# Designing a minibinder against a Mn-dependent transcriptional regulator

The target is a Mn-dependent transcriptional regulator from Methanomicrobiales.

Target sequence: MTPVEGLELAPRKVGFLRFLSERGGSARTTEIAAHFGVDPSTITKIIGDLAETGYLHHTPYYGVSLTDEGKQYAQFLVKRHRILSLLLVRNGLSREDACREVSRFESFISRNAIDTMCRAMGHPQLGACGEITHDDGCLAENARHEHGKKRIVRS

Starting binder sequence: DDDDDDDDDIKKILREIVEIFLIMFVFLDSILNELKKKKKRSSDKDSPETKRELEEIRKIMKKLKKLFLKIISFIMSILEFFEDDKDDD

Co-folded model of the target and the binder:
């Protein structure tokens, strides 16, 4: 099927799915509105748009929850955010400043670019904002790299 | 096929530029780590000229990294302006 490029969603929608993922995959509409500081009507519009993509379900009494596809997509969104934040923190930004800056531009960075950066950074396990969860392709590359237990680090 | 997506073409180009600078930034960071390891591995046997040349290269690469961050920040401000399209808001 069509691979996910990572450029499908606008910045606000990316932040929305990352928020849901970090809360276990669901949240009430009021919690979301409070977190982002926006009107409930804006949240309702975002919910409608994201429901049409198949990334979440709207449940009238419980708010919204991620679908299985939504969870997988959000895993990439979180990984991207944490890799970009790690890069900025390594180069002098505070954790809060790095997360804020990355939230501004992460939606513009493709999966291909992130995979390239992840390889060049050595598939880091811990990011500035939390653990970096690698996808199946990244884990497979790490497994091949580890099979020989070669000392590839040149400290 | 003359449509109104000239802004979309500009956004695509700016996005690709940001991606290129981010990738280059990561490689510059890797090179700087290699140079830092080489300096630390350098002993008293290295001539003063060699040490000065390595330090000058490190300084230039640090300046390039900072320049790339400034360019990325500038381009992102432009992209954010396009996302705040006055006509659609």
């Amino acid at each position: 099927m069509t691979p996910v490029e990572g450029l499908e969603l606008a910045p606000r929608k990316v932040g929305f799915l990352r928020f849901l993922s970090e809360r276990g995959g669901s949240a009430r509409t009021t919690e979301i509105a409070a977190h982002f500081g926006v009107d409930p009507s804006t949240i309702t519009k975002i919910i409608g748009d994201l429901a049409e993509t198949g990334y979440l379900h709207h449940t009238p009494y419980y708010g919204v929850s991620l679908t299985d596809e939504g969870k997988q997509y959000a895993q990439f969104l979180v990984k991207r955010h944490r890799i970009l934040s790690l890069l900025l923190v390594r180069n002098g930004l505070s954790r809060e400043d790095a997360c804020r800056e990355v939230s501004r531009f992460e939606s513009f960075i493709s999966r291909n670019a992130i995979d390239t950066m992840c390889r060049a950074m050595g598939h880091p396990q811990l990011g500035a904002c939390g653990e970096i969860t690698h996808d199946d392709g990244c884990l497979a590359e790490n497994a091949r790299h580890e099979h020989g237990k070669k000392r590839i680090v040149r400290s | 096929d003359d449509d109104d997506d000239d802004d979309d073409d500009i956004k695509k180009i700016l996005r690709e530029i940001v991606e290129i600078f981010l990738i280059m930034f990561v490689f510059l960071d890797s090179i700087l780590n290699e140079l830092k390891k080489k300096k630390k591995r350098s002993s008293d046997k290295d001539s003063p000229e060699t040490k000065r040349e390595l330090e000058e290269i490190r300084k230039i690469m640090k300046k390039l990294k900072k320049l790339f961050l400034k360019i990325i920040s500038f381009i992102m401000s432009i992209l954010e302006f396009f996302e705040d399209d006055k006509d659609d808001d």

All structures and binding outcomes described here are computed predictions, not measurements.

## 1. Ile23→Ala and Glu80→Tyr

What happens when binder Ile23, which rests on target Ala113 and Thr116, shrinks to alanine, while binder Glu80, salt-bridged to target Arg104, becomes tyrosine?

The mutant is predicted to impair binding, so the starting design stays. It cannot be placed reliably on the target. Lost nonpolar contact and a lost charge pair are both plausible causes.

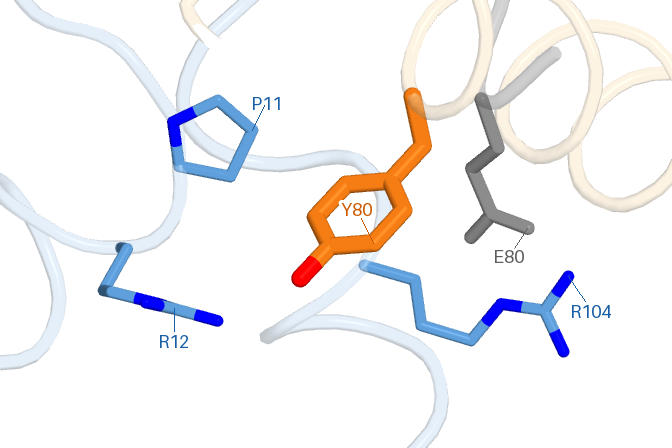
Binder swap Glu80→Tyr, with the old side chain in gray, the new one in orange, and target Pro11, Arg12 and Arg104 in blue. Throughout, dashed lines are the polar contacts of just the one model drawn; a bond that most other predictions lack is treated as absent in the text.

## 2. Arg15→Asn and Glu19→Asp

Binder Arg15 lies against target Leu7 and Phe108. Binder Glu19 touches target Ile109 and Ala113 and hydrogen-bonds to Ser110, including its backbone. How do shorter polar side chains fare?

Together they are predicted to destabilize the complex, and neither is kept. No dependable binding arrangement emerges, perhaps because the shorter residues cannot reach the same partners.

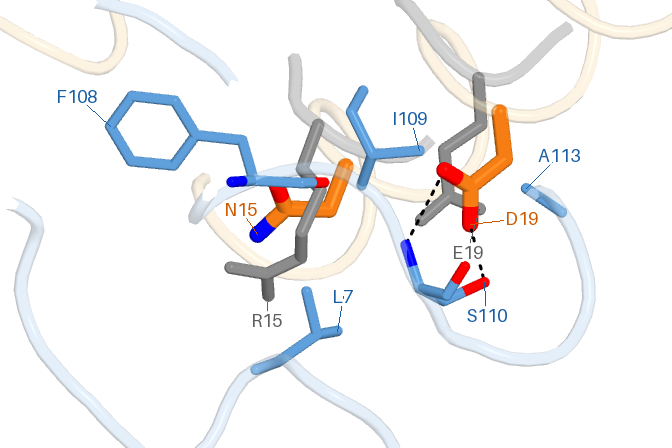
Binder swaps Arg15→Asn and Glu19→Asp, with target Leu7, Phe108, Ile109, Ser110 and Ala113.

## 3. Glu19→Leu and Leu22→Arg

What if binder Glu19, the partner of target Ser110, turns nonpolar, while binder Leu22, nestled against target Leu84, Ile109 and Met117, takes on a charge?

The modelled interface deteriorates, and the mutant is dropped. Its placement is uncertain, but a leucine side chain cannot hydrogen-bond to the target serine, and arginine probably suits the hydrophobic patch poorly.

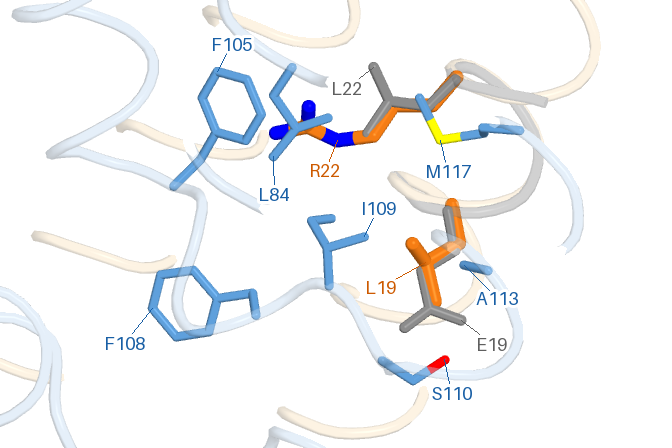
Binder swaps Glu19→Leu and Leu22→Arg overlaid on the earlier design's pose, with target residues including Leu84, Ile109, Ser110 and Met117.

## 4. Phe25→Ser and Lys37→Trp

Binder Phe25 contacts target Leu87 and Asn91, whereas binder Lys37 has no lasting partner on the target. What follows from serine at the first site and tryptophan at the second?

The pair is predicted to be deleterious and is set aside. The model settles on no clear orientation. Serine may leave target Leu87 uncovered, though the tryptophan could also contribute.

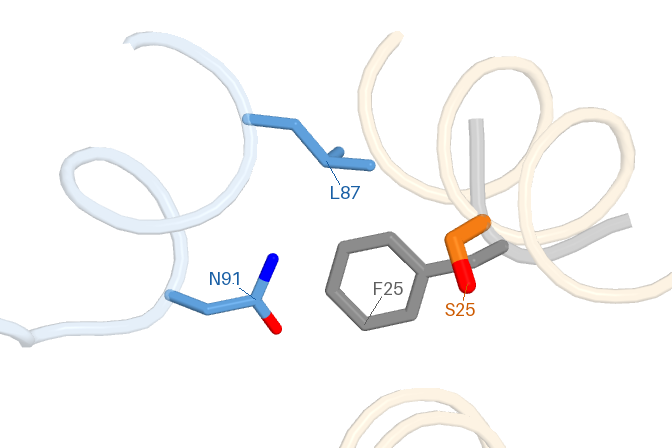
Binder swap Phe25→Ser, with target Leu87 and Asn91.

## 5. Ile23→Met and Leu69→Ile

Binder Ile23 meets target Ala113 and Thr116, and binder Leu69 grazes target Leu88. Does it matter if each becomes a different hydrophobic residue?

These swaps are predicted to impair binding, leaving the starting sequence as the best design so far. The new contacts cannot be assigned with confidence. Both swaps alter branching, so shape may matter as well as hydrophobicity.

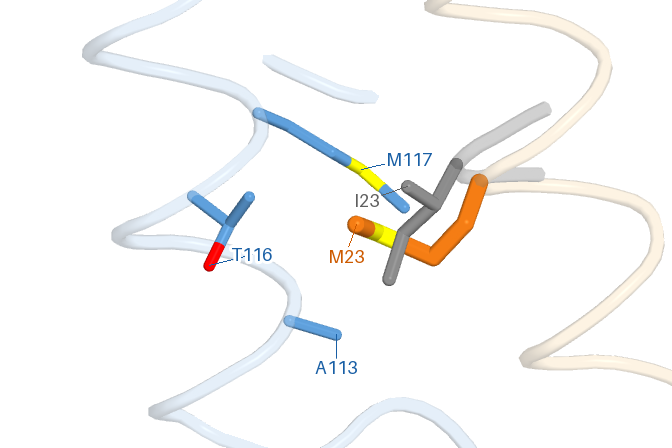
Binder swap Ile23→Met, with target Ala113, Thr116 and Met117.

## 6. Lys37→Asp and Arg58→Ile

Neither Lys37, on the binder's first helix, nor Arg58, on its second, consistently touches the target. What does replacing these positive residues do?

It is predicted to stabilize the complex, and both swaps are carried forward. The new residues form no lasting target contacts either, so contacts do not explain the gain.

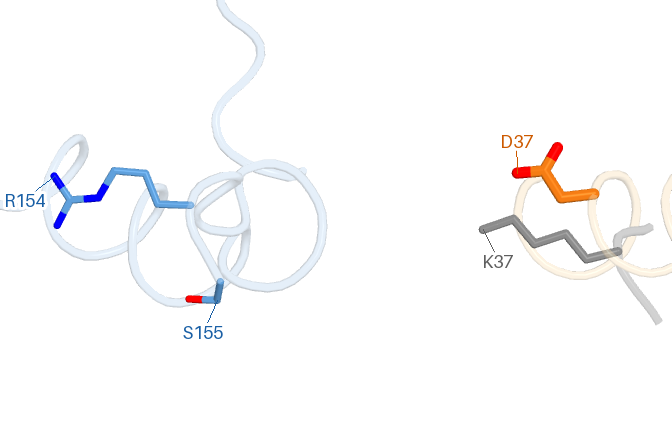
Binder swap Lys37→Asp, with target Arg154 and Ser155.

## 7. Phe25→Leu, Ser30→Asn and Asn33→Trp

Along the binder's first helix, Phe25 covers target Leu87 and Asn91, Ser30 just reaches target Ala120, and Asn33 has no regular partner. How does changing all three turn out?

The modelled interface improves, making this the best design so far. Binder Leu25 keeps the phenylalanine's partners, suggesting that an aromatic ring is unnecessary there. Binder Asn30 hydrogen-bonds to the backbone of target Ala120, plausibly because its amide reaches farther than serine's hydroxyl. Binder Trp33 brushes target Arg151, and binder Leu69 gains contact with target Asn91. No single swap can be credited.

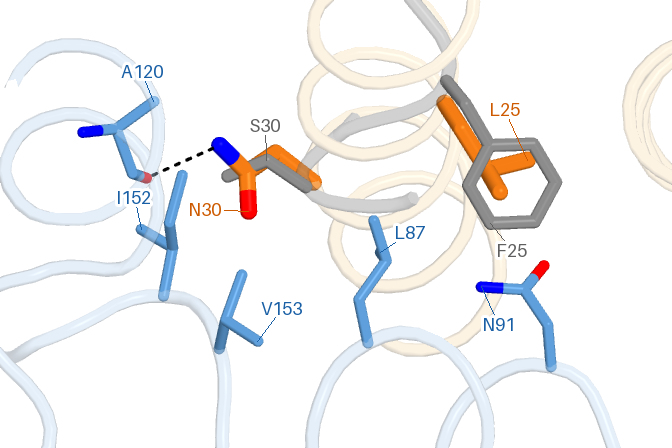
Binder swaps Phe25→Leu and Ser30→Asn, with target residues including Leu87, Asn91 and Ala120.

## 8. Asp4→Lys, Asn30→Leu and Glu83→His

In the binder, Asp4 makes no persistent target contact, Asn30 bonds to the backbone of target Ala120, and Glu83 leans on target Phe108. What comes of swapping them together?

The mutant is predicted to be strongly deleterious and is discarded. In the binder, Lys4 remains unengaged, Leu30 meets target Ile152, and His83 touches target Pro11 and Phe108. The new contacts may fail to make up for the lost backbone hydrogen bond, although the charge changes could also be responsible.

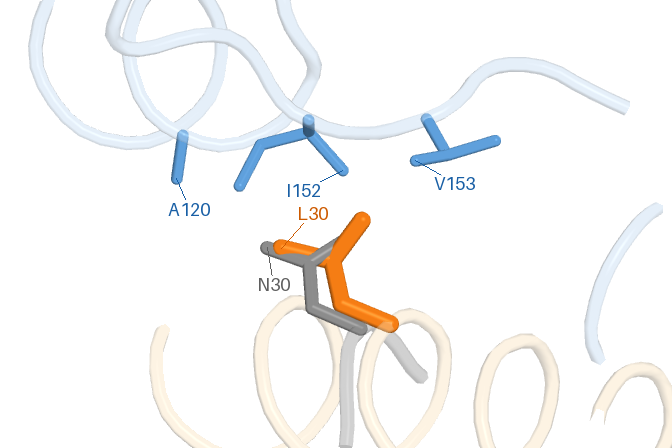
Binder swap Asn30→Leu, with target Ala120, Ile152 and Val153.

## 9. Asp29→Glu and Lys65→Asn

Binder Asp29 and Lys65 both hydrogen-bond to target Asn91, and the lysine also lies against it. What if the first grows longer and the second shorter?

The change is predicted to be neutral and is not adopted. Binder Asn65 still bonds to target Asn91, while binder Glu29 rests on target Arg90 instead. This polar patch seems to accept more than one arrangement.

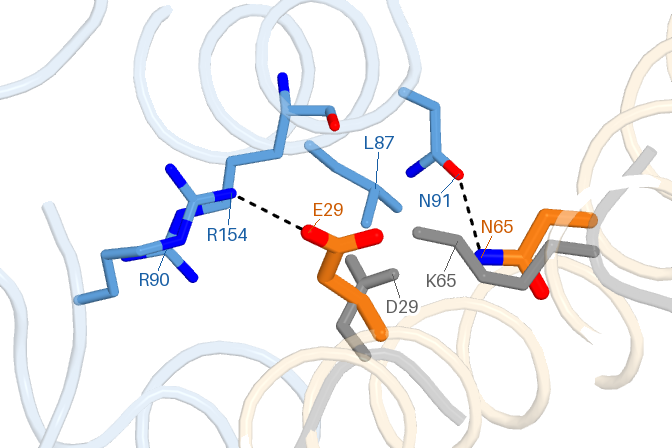
Binder swaps Asp29→Glu and Lys65→Asn, with target residues including Arg90 and Asn91.

## 10. Met76→Val

Met76, on the binder's second helix, sits against target Phe105 and Phe108. How does a compact, branched valine compare?

This lone swap is predicted to improve binding and is kept. Binder Val76 contacts target Arg104 and Phe105. Elsewhere, binder Ser77 gains a hydrogen bond to target Arg104, and binder Ile23 reaches target Met117. The smaller side chain may let both helices settle more snugly.

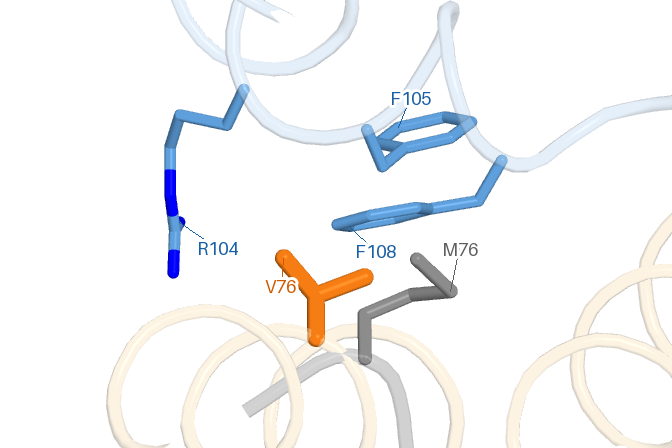
Binder swap Met76→Val, with target Arg104, Phe105 and Phe108.

## 11. Leu79→Asn

Binder Leu79 adjoins target Phe108. What is the effect of a polar residue of similar size?

Predicted binding is essentially unchanged, and leucine stays. Binder Asn79 still touches target Phe108, which gains binder Leu14 as a neighbor and loses binder Glu83. Binder Ile23 parts from target Met117, and binder Val76 from target Arg104. These shifts may roughly cancel.

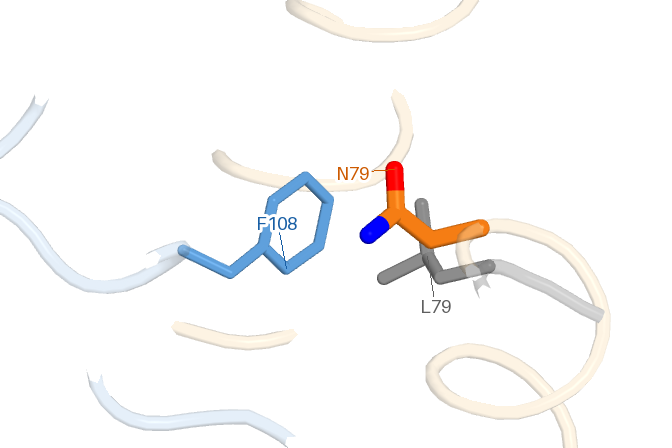
Binder swap Leu79→Asn, with target Phe108.

## 12. Leu22→Lys, Phe27→Leu and Leu79→Met

Binder Leu22 now sits among target Leu87, Phe105, Ile109 and Met117, while binder Phe27 and Leu79 touch target Ala120 and Phe108, respectively. What does a lysine do alongside two nonpolar swaps?

The combination is predicted to destabilize the complex severely and is rejected. No trustworthy bound structure results. Burying a charge at position 22 is the likeliest cause, echoing the arginine in mutant 3, though neither charged residue is tested alone.

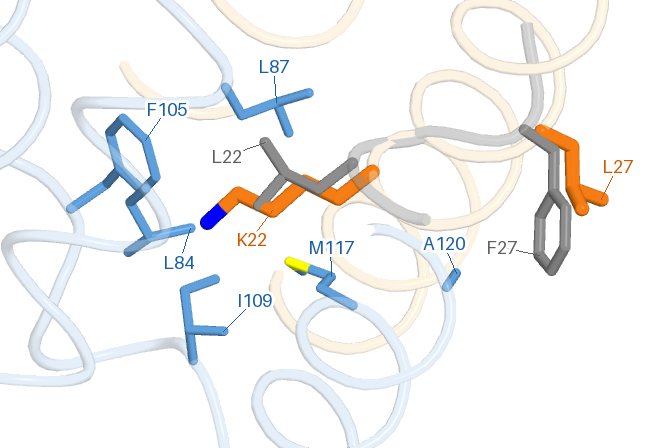
Binder swaps Leu22→Lys and Phe27→Leu overlaid on the earlier design's pose, with target residues including Leu87, Phe105, Ile109, Met117 and Ala120.

## 13. Val18→Leu and Lys65→Arg

Binder Val18 only skims target Ile109, and binder Lys65 hydrogen-bonds to target Asn91. What happens when each becomes a larger relative?

The pair is predicted to be beneficial, and both swaps join the best design so far. Binder Leu18 reaches target Phe105, Phe108 and Ile109. Binder Arg65 lies against target Asn91 without the hydrogen bond, and binder Leu69 loses touch with that residue. Fuller coverage of the hydrophobic patch may explain the gain, but the arginine's share is unknown.

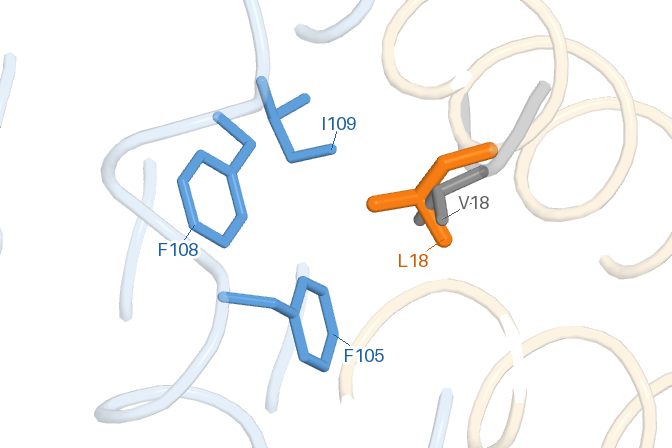
Binder swap Val18→Leu, with target Phe105, Phe108 and Ile109.

## 14. Pro48→Thr and Ile78→Met

Pro48 and Ile78, on the binder's second helix, have no sustained contact with the target. Does replacing them register?

The swaps are predicted to be neutral and are left out. Neither new residue engages the target, and although binder Leu18 slips off target Phe108, this carries no evident net cost.

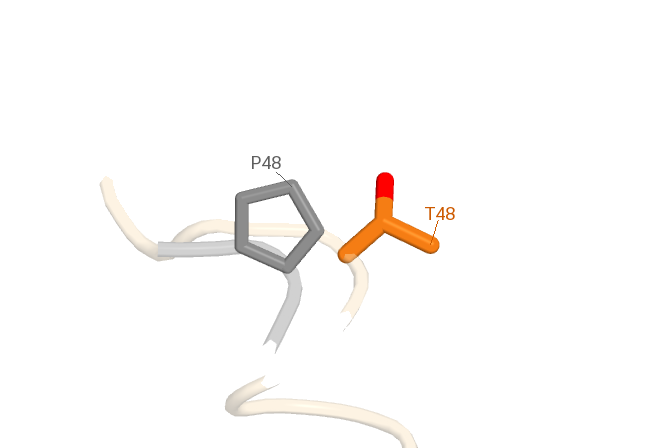
Binder swap Pro48→Thr, with no target residue near enough to draw.

## 15. Lys36→Glu and Leu69→Met

Binder Lys36 lacks a regular target partner, and binder Leu69 now touches target Leu93. What results from reversing the first one's charge and lengthening the second?

The modelled interface holds about level, so neither swap is retained. Binder Glu36 finds no partner, while binder Met69 shifts to target Leu88 and Asn91, apparently an even trade.

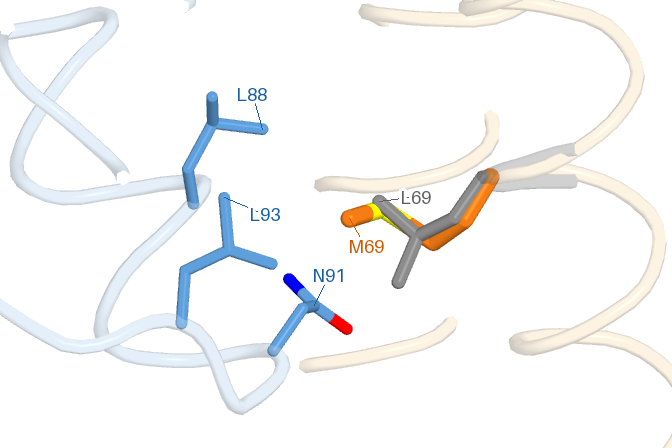
Binder swap Leu69→Met, with target Leu88, Asn91 and Leu93.

## The final design

Mutant 13 is the overall best and is predicted to bind far better than the starting design, with a confidently modelled interface. It carries Val18→Leu, Phe25→Leu, Ser30→Asn, Asn33→Trp, Lys37→Asp, Arg58→Ile, Lys65→Arg and Met76→Val.

Final binder sequence: DDDDDDDDDIKKILREILEIFLIMLVFLDNILWELKDKKKRSSDKDSPETKRELEEIIKIMKKLRKLFLKIISFIVSILEFFEDDKDDD

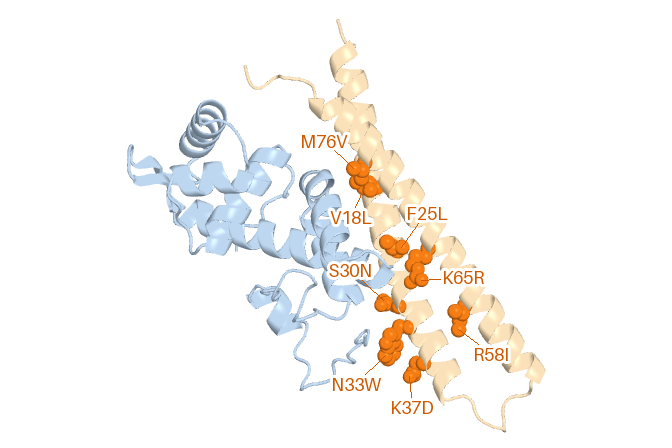
The whole final complex, with the target in pale blue, the binder in pale orange, and side chains that differ from the start as orange spheres.

## What does this target want from a binder?

The predictions favor a hydrophobic face on the binder's first helix: Leu18 and Leu22 against target Phe105 and Ile109, Ile23 against target Thr116 and Met117, Leu25 and Val26 against target Leu87, and Phe27 against target Ala120. On the second helix, compact valine is preferred to methionine at position 76, the only gain traced to one swap.

Around this core, the favored designs have polar side chains long enough to reach their partners: binder Glu19 to target Ser110, binder Asn30 to the backbone of target Ala120, and binder Glu80 to target Arg104. They also keep binder Arg15 across target Leu7 and Phe108. Binder positions 29, 65 and 79 appear more tolerant.

Although the evidence comes from combined swaps, the predictions argue against a positive charge at binder position 22, very small residues at 23 or 25, and giving up the polar links at 19, 30 and 80.